Fitting a minibinder to a TIGR00725 family protein

The site on this TIGR00725 family protein posed a problem of mixed chemistry. Its helices and loops set aliphatic and aromatic side chains among polar and charged ones. A binder had to bury nonpolar surface without crowding it, while supplying hydrogen bonds to any polar groups it cut off from water.

Target sequence: MRISVIGSGSELDASTAEDAEAVGRLLAERGHTVVCGGMGGVMKAVCRGASEAGGETIGILPVDDPSAANEWVSTPIATGMGHARNVLVPLNGEAVIAISGSGGTLSEIGFANVYDRPVAGLRTHDLPWIEAVATPSEAVDYVESSTES

Starting minibinder, 92 residues: SRNRDIALAAIALGALLARMGLDDMPDDEILAFLAEIAKDERPRGFYEFYDLLMNDPGASVEEIRRAARRALEEAPSRSPAYQRLLRRLAAQ

Here is the predicted structure of the unmutated complex.
């Protein structure tokens, strides 16, 4: 499956970076493709975890230069859309894992609801449509079970 | 539905925060703002602010400041976190 991972593009604390890397690793080990915004922070950490586990990573970039993707993106997609690209991230996954939160993450969480994508939240917002989970393993388990119905 | 309204508000607020470089806004302030959507009675300034975001994609930072300041003036009975969010937007 394609699974969208969203979170802050800014500098992360160590525990958030470790969780994002573990989500990426688990998704790759279970045969899923990571979809993200392809930039820094959570996006870079999840792509690293997936890439080091031999998985594919798709980065949907806000800029018009595919070389702007973080080094762990296997398939960069330039859009040139700026912040308008945020809708494309949840659209191109069958489910969403949100790790931590920021303004850009908030819009992507909103779009996930609008387009009926299940959302697992790992130390993130307490919104009604987010399934709060405590671990990377629980996040991956939730998105797998929610998409098989 | 209530969740759909909250989701649409989250989209609009998220896009605004990204435009204004406020991506590190505290979660409790964001959630307090979204909780106002779920209430039966919402401040009038919120509707003006929401309408500006959703129906005027060319709104200037100054127009956004004015809408946020007006919403803040109508929010003295609302949570401190909601008021802090509006102050941040009004200061931009």
């Amino acid at each position: 499956m394609r699974i969208s991972v969203i979170g802050s593009g800014s500098e992360l604390d160590a525990s958030t970076a470790e969780d994002a890397e573990a989500v990426g690793r688990l998704l790759a080990e279970r045969g899923h493709t990571v979809v993200c915004g392809g930039m820094g922070g959570v996006m870079k950490a999840v792509c690293r975890g997936a890439s080091e586990a031999g998985g594919e990573t798709i980065g949907i970039l806000p800029v018009d230069d595919p070389s702007a993707a973080n080094e762990w993106v296997s398939t960069p997609i330039a859009t040139g859309m700026g912040h308008a690209r945020n809708v494309l991230v949840p659209l191109n996954g069958e489910a969403v894992i949100a790790i931590s939160g920021s303004g850009g993450t908030l819009s992507e969480i909103g779009f996930a609801n609008v387009y009926d994508r299940p959302v697992a939240g790992l130390r993130t917002h307490d919104l009604p449509w987010i399934e709060a989970v405590a671990t990377p393993s629980e996040a991956v388990d939730y998105v797998e079970s929610s998409t098989e119905s | 539905s209530r969740n759909r309204d909250i989701a649409l508000a989250a989209i609009a607020l998220g896009a605004l925060l990204a435009r204004m470089g406020l991506d590190d806004m505290p979660d409790d302030e964001i959630l307090a703002f979204l909780a106002e959507i779920a209430k039966d009675e919402r401040p009038r300034g919120f509707y003006e602010f929401y309408d500006l975001l959703m129906n005027d994609p060319g709104a200037s930072v100054e127009e956004i400041r004015r809408a946020a300041r007006r919403a803040l003036e109508e929010a003295p009975s609302r949570s401190p976190a909601y008021q802090r969010l509006l102050r941040r937007l009004a200061a931009q």

All structures and outcomes here were computed rather than measured, and real binding may differ. Each variant was made by changing the best binder so far, called the parent sequence, and was compared with it.

1. The first variant had glutamate in place of Ile6 and phenylalanine in place of Ile11, and its predicted affinity was lower. Both changes lay in the binder's first helix, one adding charge and the other an aromatic ring. Neither the starting design nor the variant could be placed reliably on the target, so no contact explained the loss.

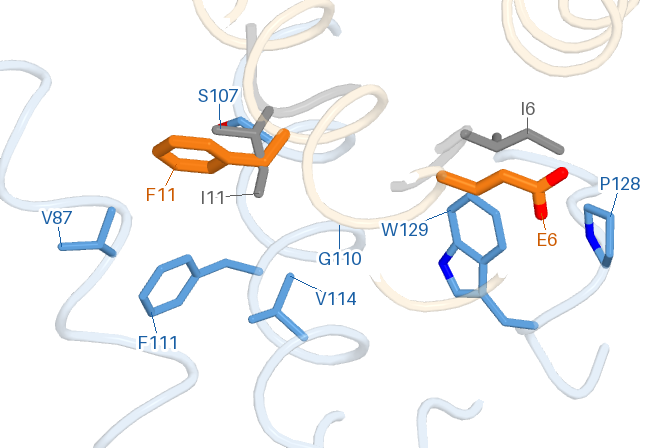
Glutamate in place of Ile6 and phenylalanine in place of Ile11, with old side chains gray, new ones orange, and target residues including Gly110, Phe111 and Trp129 blue. Each close-up shows one of several predicted models, with close polar atoms joined by dashes; only those that persist from model to model count as bonds in the text.

2. Phenylalanine in place of Ala10, together with alanine in place of Ile11, lowered predicted affinity. The pair shifted nonpolar bulk by one position along the first helix. The binding geometry was uncertain before and after, and the added ring could not be judged apart from the lost isoleucine.

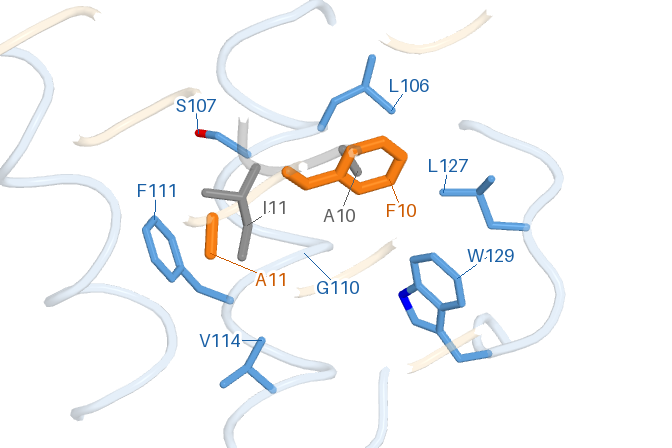
Phenylalanine in place of Ala10 and alanine in place of Ile11, with target Leu106, Gly110, Phe111 and Trp129.

3. With tryptophan in place of Ile11 and tyrosine in place of Leu34, predicted affinity fell. Larger aromatic side chains replaced aliphatic ones in the first and second helices. Such rings can bury much surface when they fit, but no dependable complex emerged in which to examine them.

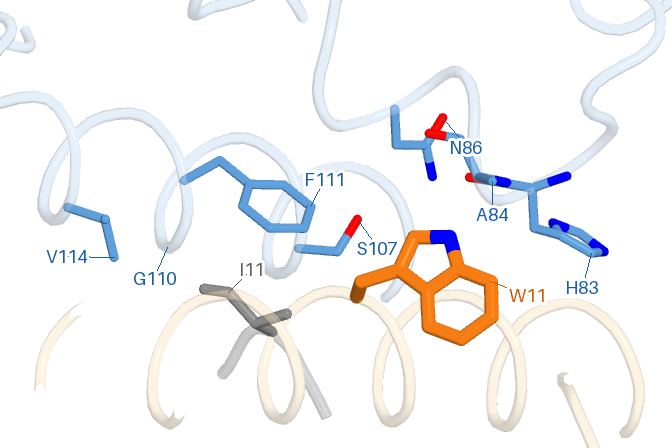
Tryptophan in place of Ile11, with target His83, Ser107, Gly110 and Phe111.

4. Glutamate in place of Asp27 and phenylalanine in place of Leu34 gave a lower predicted affinity. Both sat in the second helix, where one lengthened an acidic side chain and the other enlarged a nonpolar one. The binder's placement remained unresolved, as did the cause of the decline.

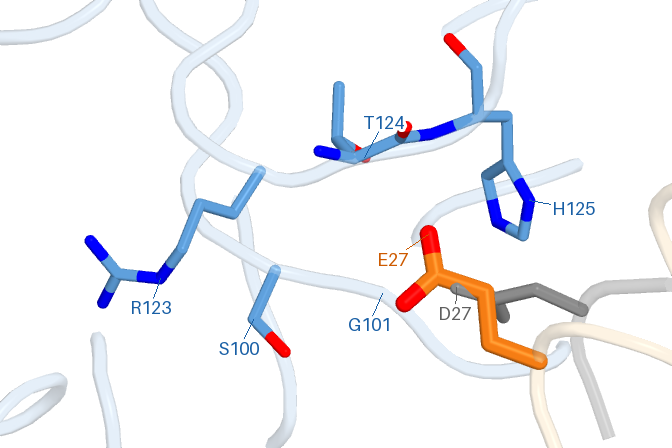
Glutamate in place of Asp27, with target Arg123, Thr124 and His125.

5. A variant carrying methionine in place of Ile11 and valine in place of Asp23 had lower predicted affinity. It traded a branched side chain for a flexible one in the first helix and removed a charge from the following loop. There were no trustworthy contacts to interpret, and the starting design remained the parent sequence.

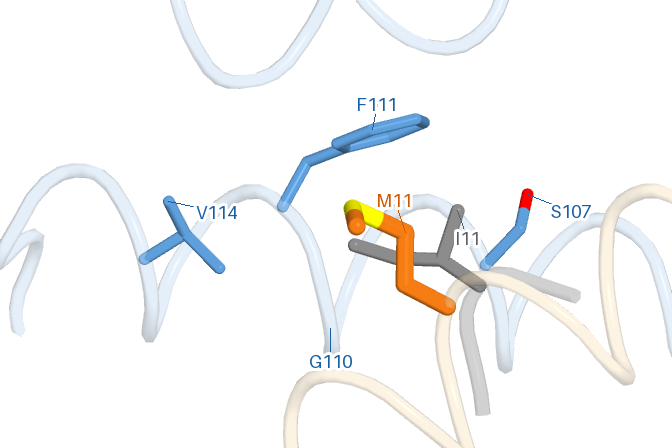
Methionine in place of Ile11, with target Ser107, Gly110, Phe111 and Val114.

6. Leucine in place of Ala15, together with glutamate in place of Asp27, raised predicted affinity. The binder now took up a defined position. Leu15, in the first helix, lay against target His83 and Ser107, while Glu27, in the second, rested on target His125 and hydrogen bonded to it. The longer side chains plausibly reached surfaces that the shorter ones could not. Glu27 had not sufficed alongside Phe34 in variant 4, however, and neither change was tested alone. Both entered the parent sequence.

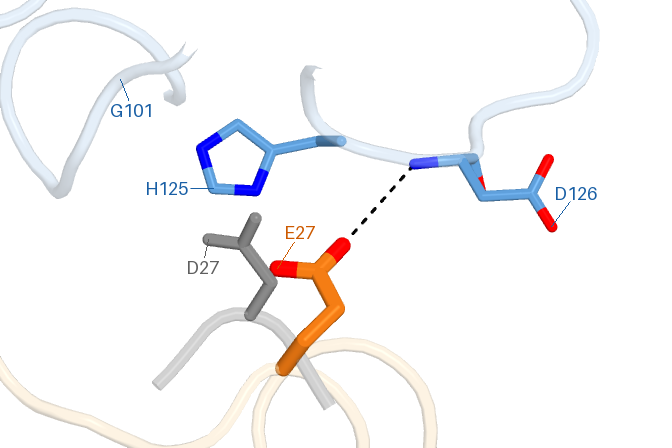
Glutamate in place of Asp27, with target Gly101, His125 and Asp126.

7. With isoleucine in place of Ala7 and lysine in place of Leu34, predicted affinity was far lower. Ala7, in the first helix, had nestled against target Gly110, Asn113 and Trp129, and Leu34 had grazed target Leu106 and Leu127. The variant had no reliable placement. Because glycine lets a neighboring helix come very close, isoleucine may have been too bulky, though a charge beside the target's leucines could also have been costly.

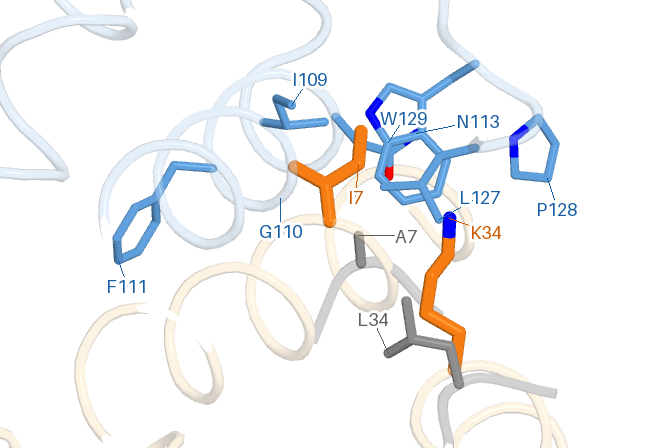
Isoleucine in place of Ala7 and lysine in place of Leu34, overlaid on the earlier design's pose, with target Gly110, Asn113, Leu127 and Trp129.

8. Methionine in place of Leu13 and serine in place of Glu27 left predicted affinity essentially unchanged. In the first helix, methionine covered target Leu106 as leucine had. Serine kept a hydrogen bond to target His125 but no longer packed against it. Elsewhere, binder Asp23 gained a backbone-to-backbone hydrogen bond with target Gly103, and binder Ile30 met target Leu106. Gains and losses may have balanced, and the parent sequence was retained.

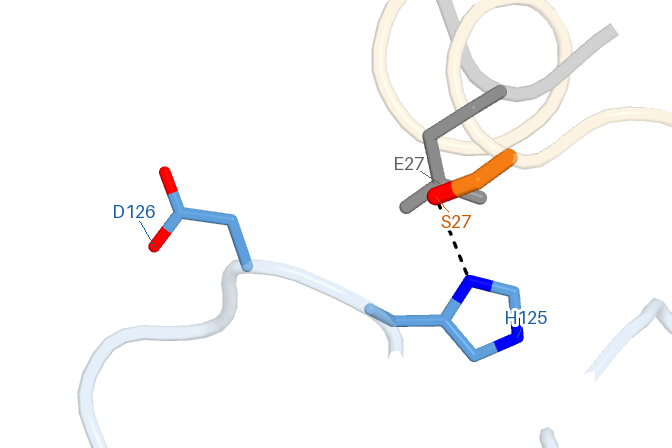
Serine in place of Glu27, with target His125 and Asp126.

9. Histidine in place of Ala18 and leucine in place of Arg19 sharply lowered predicted affinity. Late in the first helix, Ala18 had brushed target His83 and Gly104, and Arg19 had just reached the same histidine. The variant lost its defined position. An awkward fit of the rigid ring or the loss of arginine's charge might have contributed, but such slight contacts did not explain so large a drop.

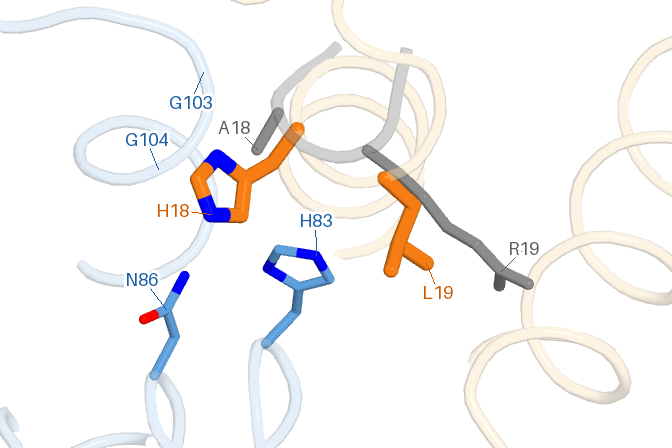
Histidine in place of Ala18 and leucine in place of Arg19, with target His83, Asn86, Gly103 and Gly104.

10. When methionine stood in place of Ala10 and aspartate in place of Ile11, predicted affinity was much lower. Ala10 had sat against target Leu106, and Ile11 against target Gly110 and Phe111. No credible complex remained. Burying a carboxylate on nonpolar surface strips away its water without compensation, which made aspartate a likely liability, although methionine may also have overfilled the alanine's space.

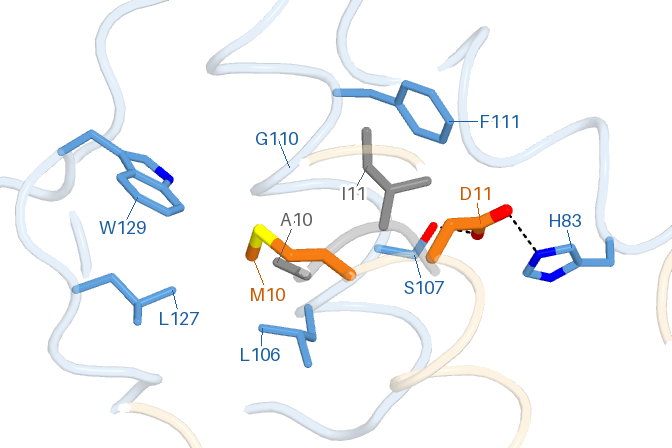
Methionine in place of Ala10 and aspartate in place of Ile11, with target Leu106, Gly110 and Phe111.

11. A variant with phenylalanine in place of Met20 and aspartate in place of Glu27 showed lower predicted affinity. Met20, in the first helix, had made no consistent target contact, whereas Glu27 had packed and hydrogen bonded with target His125. The binding geometry became uncertain. Aspartate may have held its charge in a less suitable position, but length alone was a poor explanation, since serine had been tolerated in variant 8. Phenylalanine could also have been responsible.

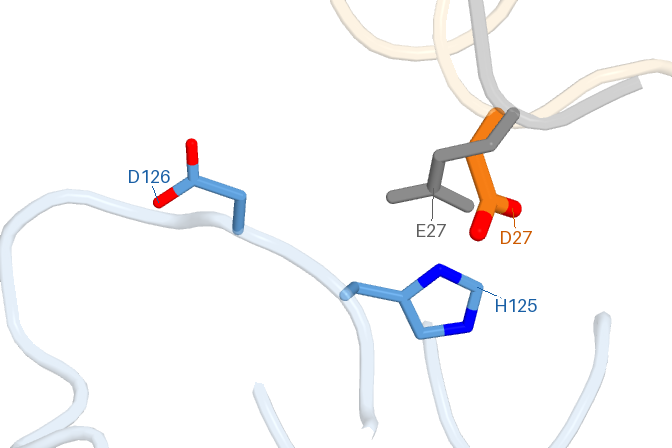
Aspartate in place of Glu27, with target His125 and Asp126.

12. Glutamine in place of Ala18 and isoleucine in place of Ala90 gave a higher predicted affinity. Where alanine had only skimmed target His83 and Gly104, Gln18 packed against His83 and hydrogen bonded to target Asn86. Binder position 90, in the fifth helix, had no lasting target contact in either form. A flexible amide reaching polar partners was therefore the likelier cause, although it was not tested separately. Both changes were carried forward.

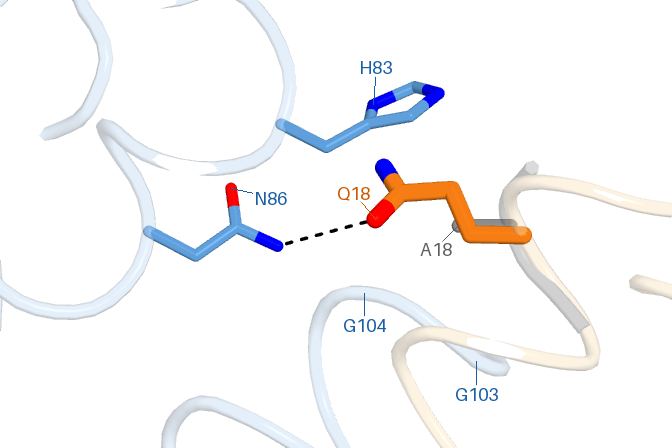
Glutamine in place of Ala18, with target His83, Asn86, Gly103 and Gly104.

13. With threonine in place of both Ala7 and Arg19, predicted affinity dropped steeply. Ala7 had fitted against target Gly110, Asn113 and Trp129, while Arg19 had lightly touched target His83. The variant could not be positioned with confidence. Threonine branches close to the backbone and favors helices less than either original residue, so it may have disturbed the fit or the first helix itself.

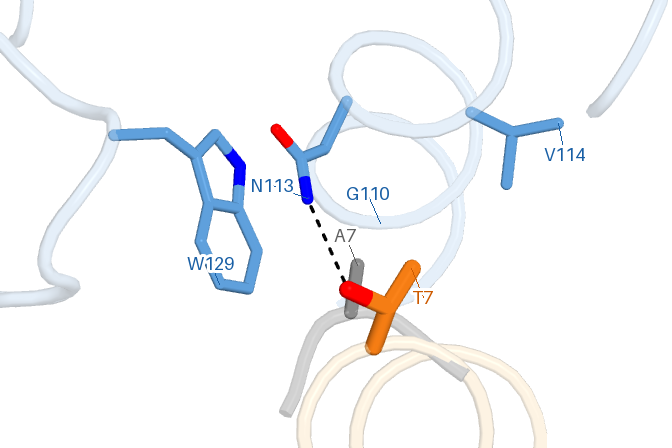
Threonine in place of Ala7, with target Gly110, Asn113, Val114 and Trp129.

14. Threonine in place of Ala7, paired with valine in place of Leu16, lowered predicted affinity. Thr7 still met target Gly110 and Asn113 and added a hydrogen bond to the latter, but lost alanine's contact with target Trp129. Binder Asn3 also left target Pro128, and binder Arg4 lost its hydrogen bonds to the side chain and backbone of Asn113. Position 16, in the same helix, made no regular contact before or after. The new hydrogen bond apparently did not repay the disruption around it.

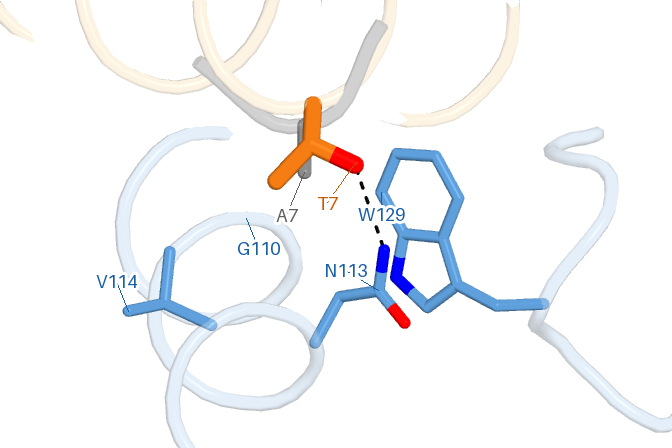
Threonine in place of Ala7, shown with target Gly110, Asn113, Val114 and Trp129.

15. Lysine in place of Ile11 and alanine in place of Glu27 made predicted affinity far lower. The isoleucine had covered target Gly110 and Phe111, and the glutamate had engaged target His125. No settled binding geometry survived. Lysine probably suited the nonpolar patch poorly, while alanine had no side-chain group to hydrogen bond with the histidine. Either could have driven the loss.

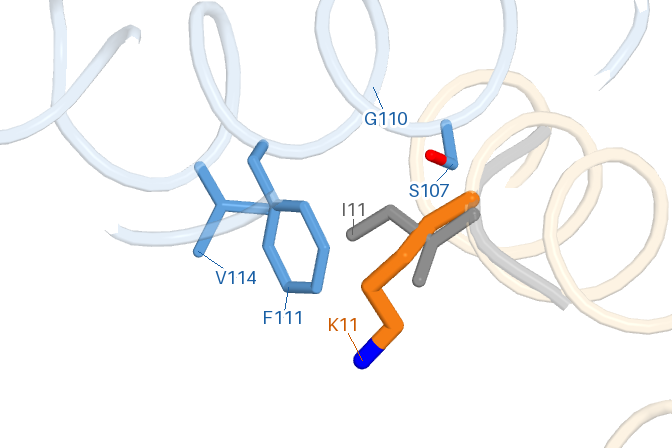
Lysine in place of Ile11, with target Ser107, Gly110, Phe111 and Val114.

16. For the variant with glutamate in place of Asp5 and threonine in place of Ala7, predicted affinity was much lower. Asp5, in the first helix, had lacked a steady target partner, unlike Ala7 beside target Gly110, Asn113 and Trp129. The binder's placement became unreliable. Threonine at position 7 had now accompanied a loss with three different partners, suggesting a preference for alanine, though the differing severity implied that the partners mattered too.

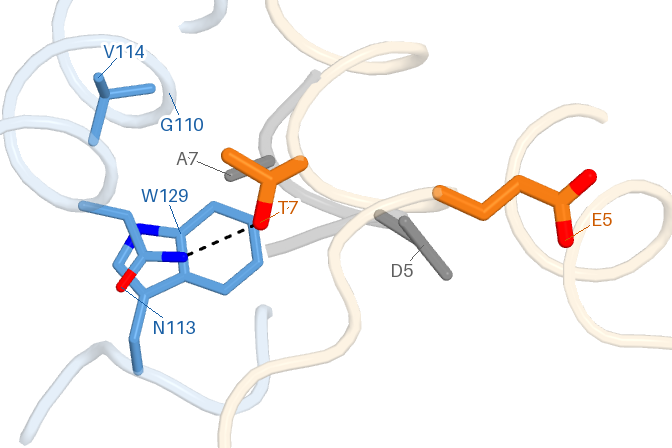
Glutamate in place of Asp5 and threonine in place of Ala7, with target Gly110, Asn113 and Trp129.

17. Phenylalanine in place of Ile11 and tyrosine in place of Leu31 greatly lowered predicted affinity. Ile11 had lain on target Gly110 and Phe111, and Leu31, in the second helix, against target Asp126. The variant gave no dependable complex. Phenylalanine preserved nonpolar character, so shape may also have mattered at position 11, consistent with variants 1 and 3, but tyrosine's share remained unknown.

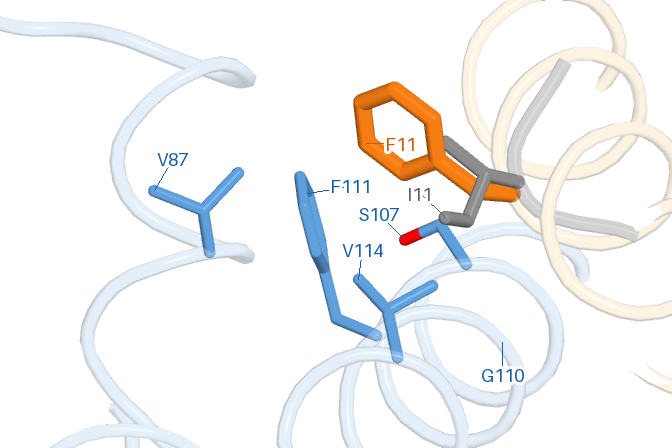
Phenylalanine in place of Ile11, with target Val87, Gly110, Phe111 and Val114.

18. With leucine in place of Phe33 and phenylalanine in place of Pro43, predicted affinity was far higher. Position 33 lay in the second helix and position 43 in a loop, and neither held a persistent target contact before or after. The contacts therefore did not explain the gain. Altered packing or loop geometry within the binder might have steadied its binding face. Both changes were kept.

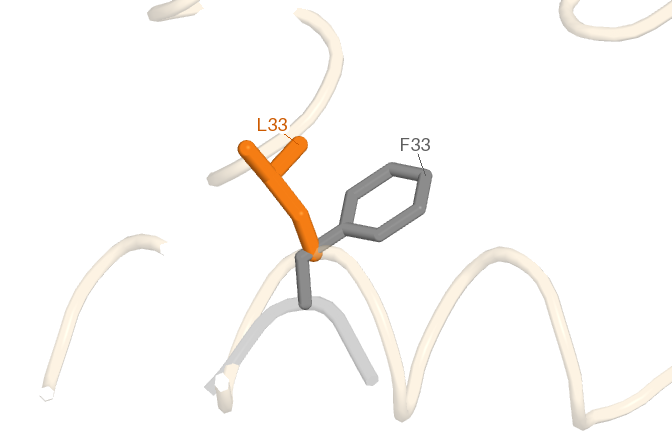
Leucine in place of Phe33, with no target residue near enough to be drawn.

Variant 18 was the best design overall, with a confidently modelled interface and a predicted affinity far higher than that of the starting design. It carried Leu15, Gln18, Glu27, Leu33, Phe43 and Ile90 as its accumulated changes.

Final sequence: SRNRDIALAAIALGLLLQRMGLDDMPEDEILALLAEIAKDERFRGFYEFYDLLMNDPGASVEEIRRAARRALEEAPSRSPAYQRLLRRLIAQ

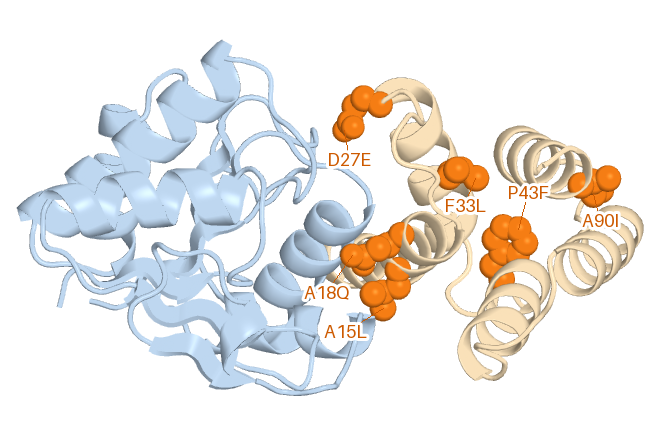
The whole final complex, with the target pale blue, the binder pale orange, and side chains that differ from the start as orange spheres.

The predictions favored a binder whose first helix laid a closely fitted nonpolar face on the target. That face had small side chains at Ala7, against target Gly110, Asn113 and Trp129, and at Ala10, against target Leu106. Larger aliphatic residues surrounded them: Ile6 on target Trp129, Ile11 on target Gly110 and Phe111, Leu13 on target Leu106, and Leu15 on target Ser107. Methionine appeared acceptable at position 13.

Around this face, the favored design matched polar groups with polar partners. Gln18 offered a flexible amide that hydrogen bonded to target His83 and Asn86. Glu27 hydrogen bonded to target His125 and the backbone of Asp126, although serine also appeared workable there. Arg4 hydrogen bonded to target Asn113, lay against Val114 and formed a salt bridge with Asp116, while binder Asp23 hydrogen bonded to target Ser102. Further packing came from Asn3 on target Pro128 and Trp129, and from Leu31 on target Asp126. Asn3 and Arg4 were never varied, so their roles rested on the modelled structure alone.

The predictions disfavored variants with extra bulk at positions 7 or 10, or with a charged, aromatic, very small or more flexible replacement for Ile11. Since the changes came in pairs, these preferences remained inferences, and residues away from the interface also mattered. Overall, the predictions favored alanine where the binder came closest, aliphatic side chains beside it, and hydrogen-bonding groups at the polar rim.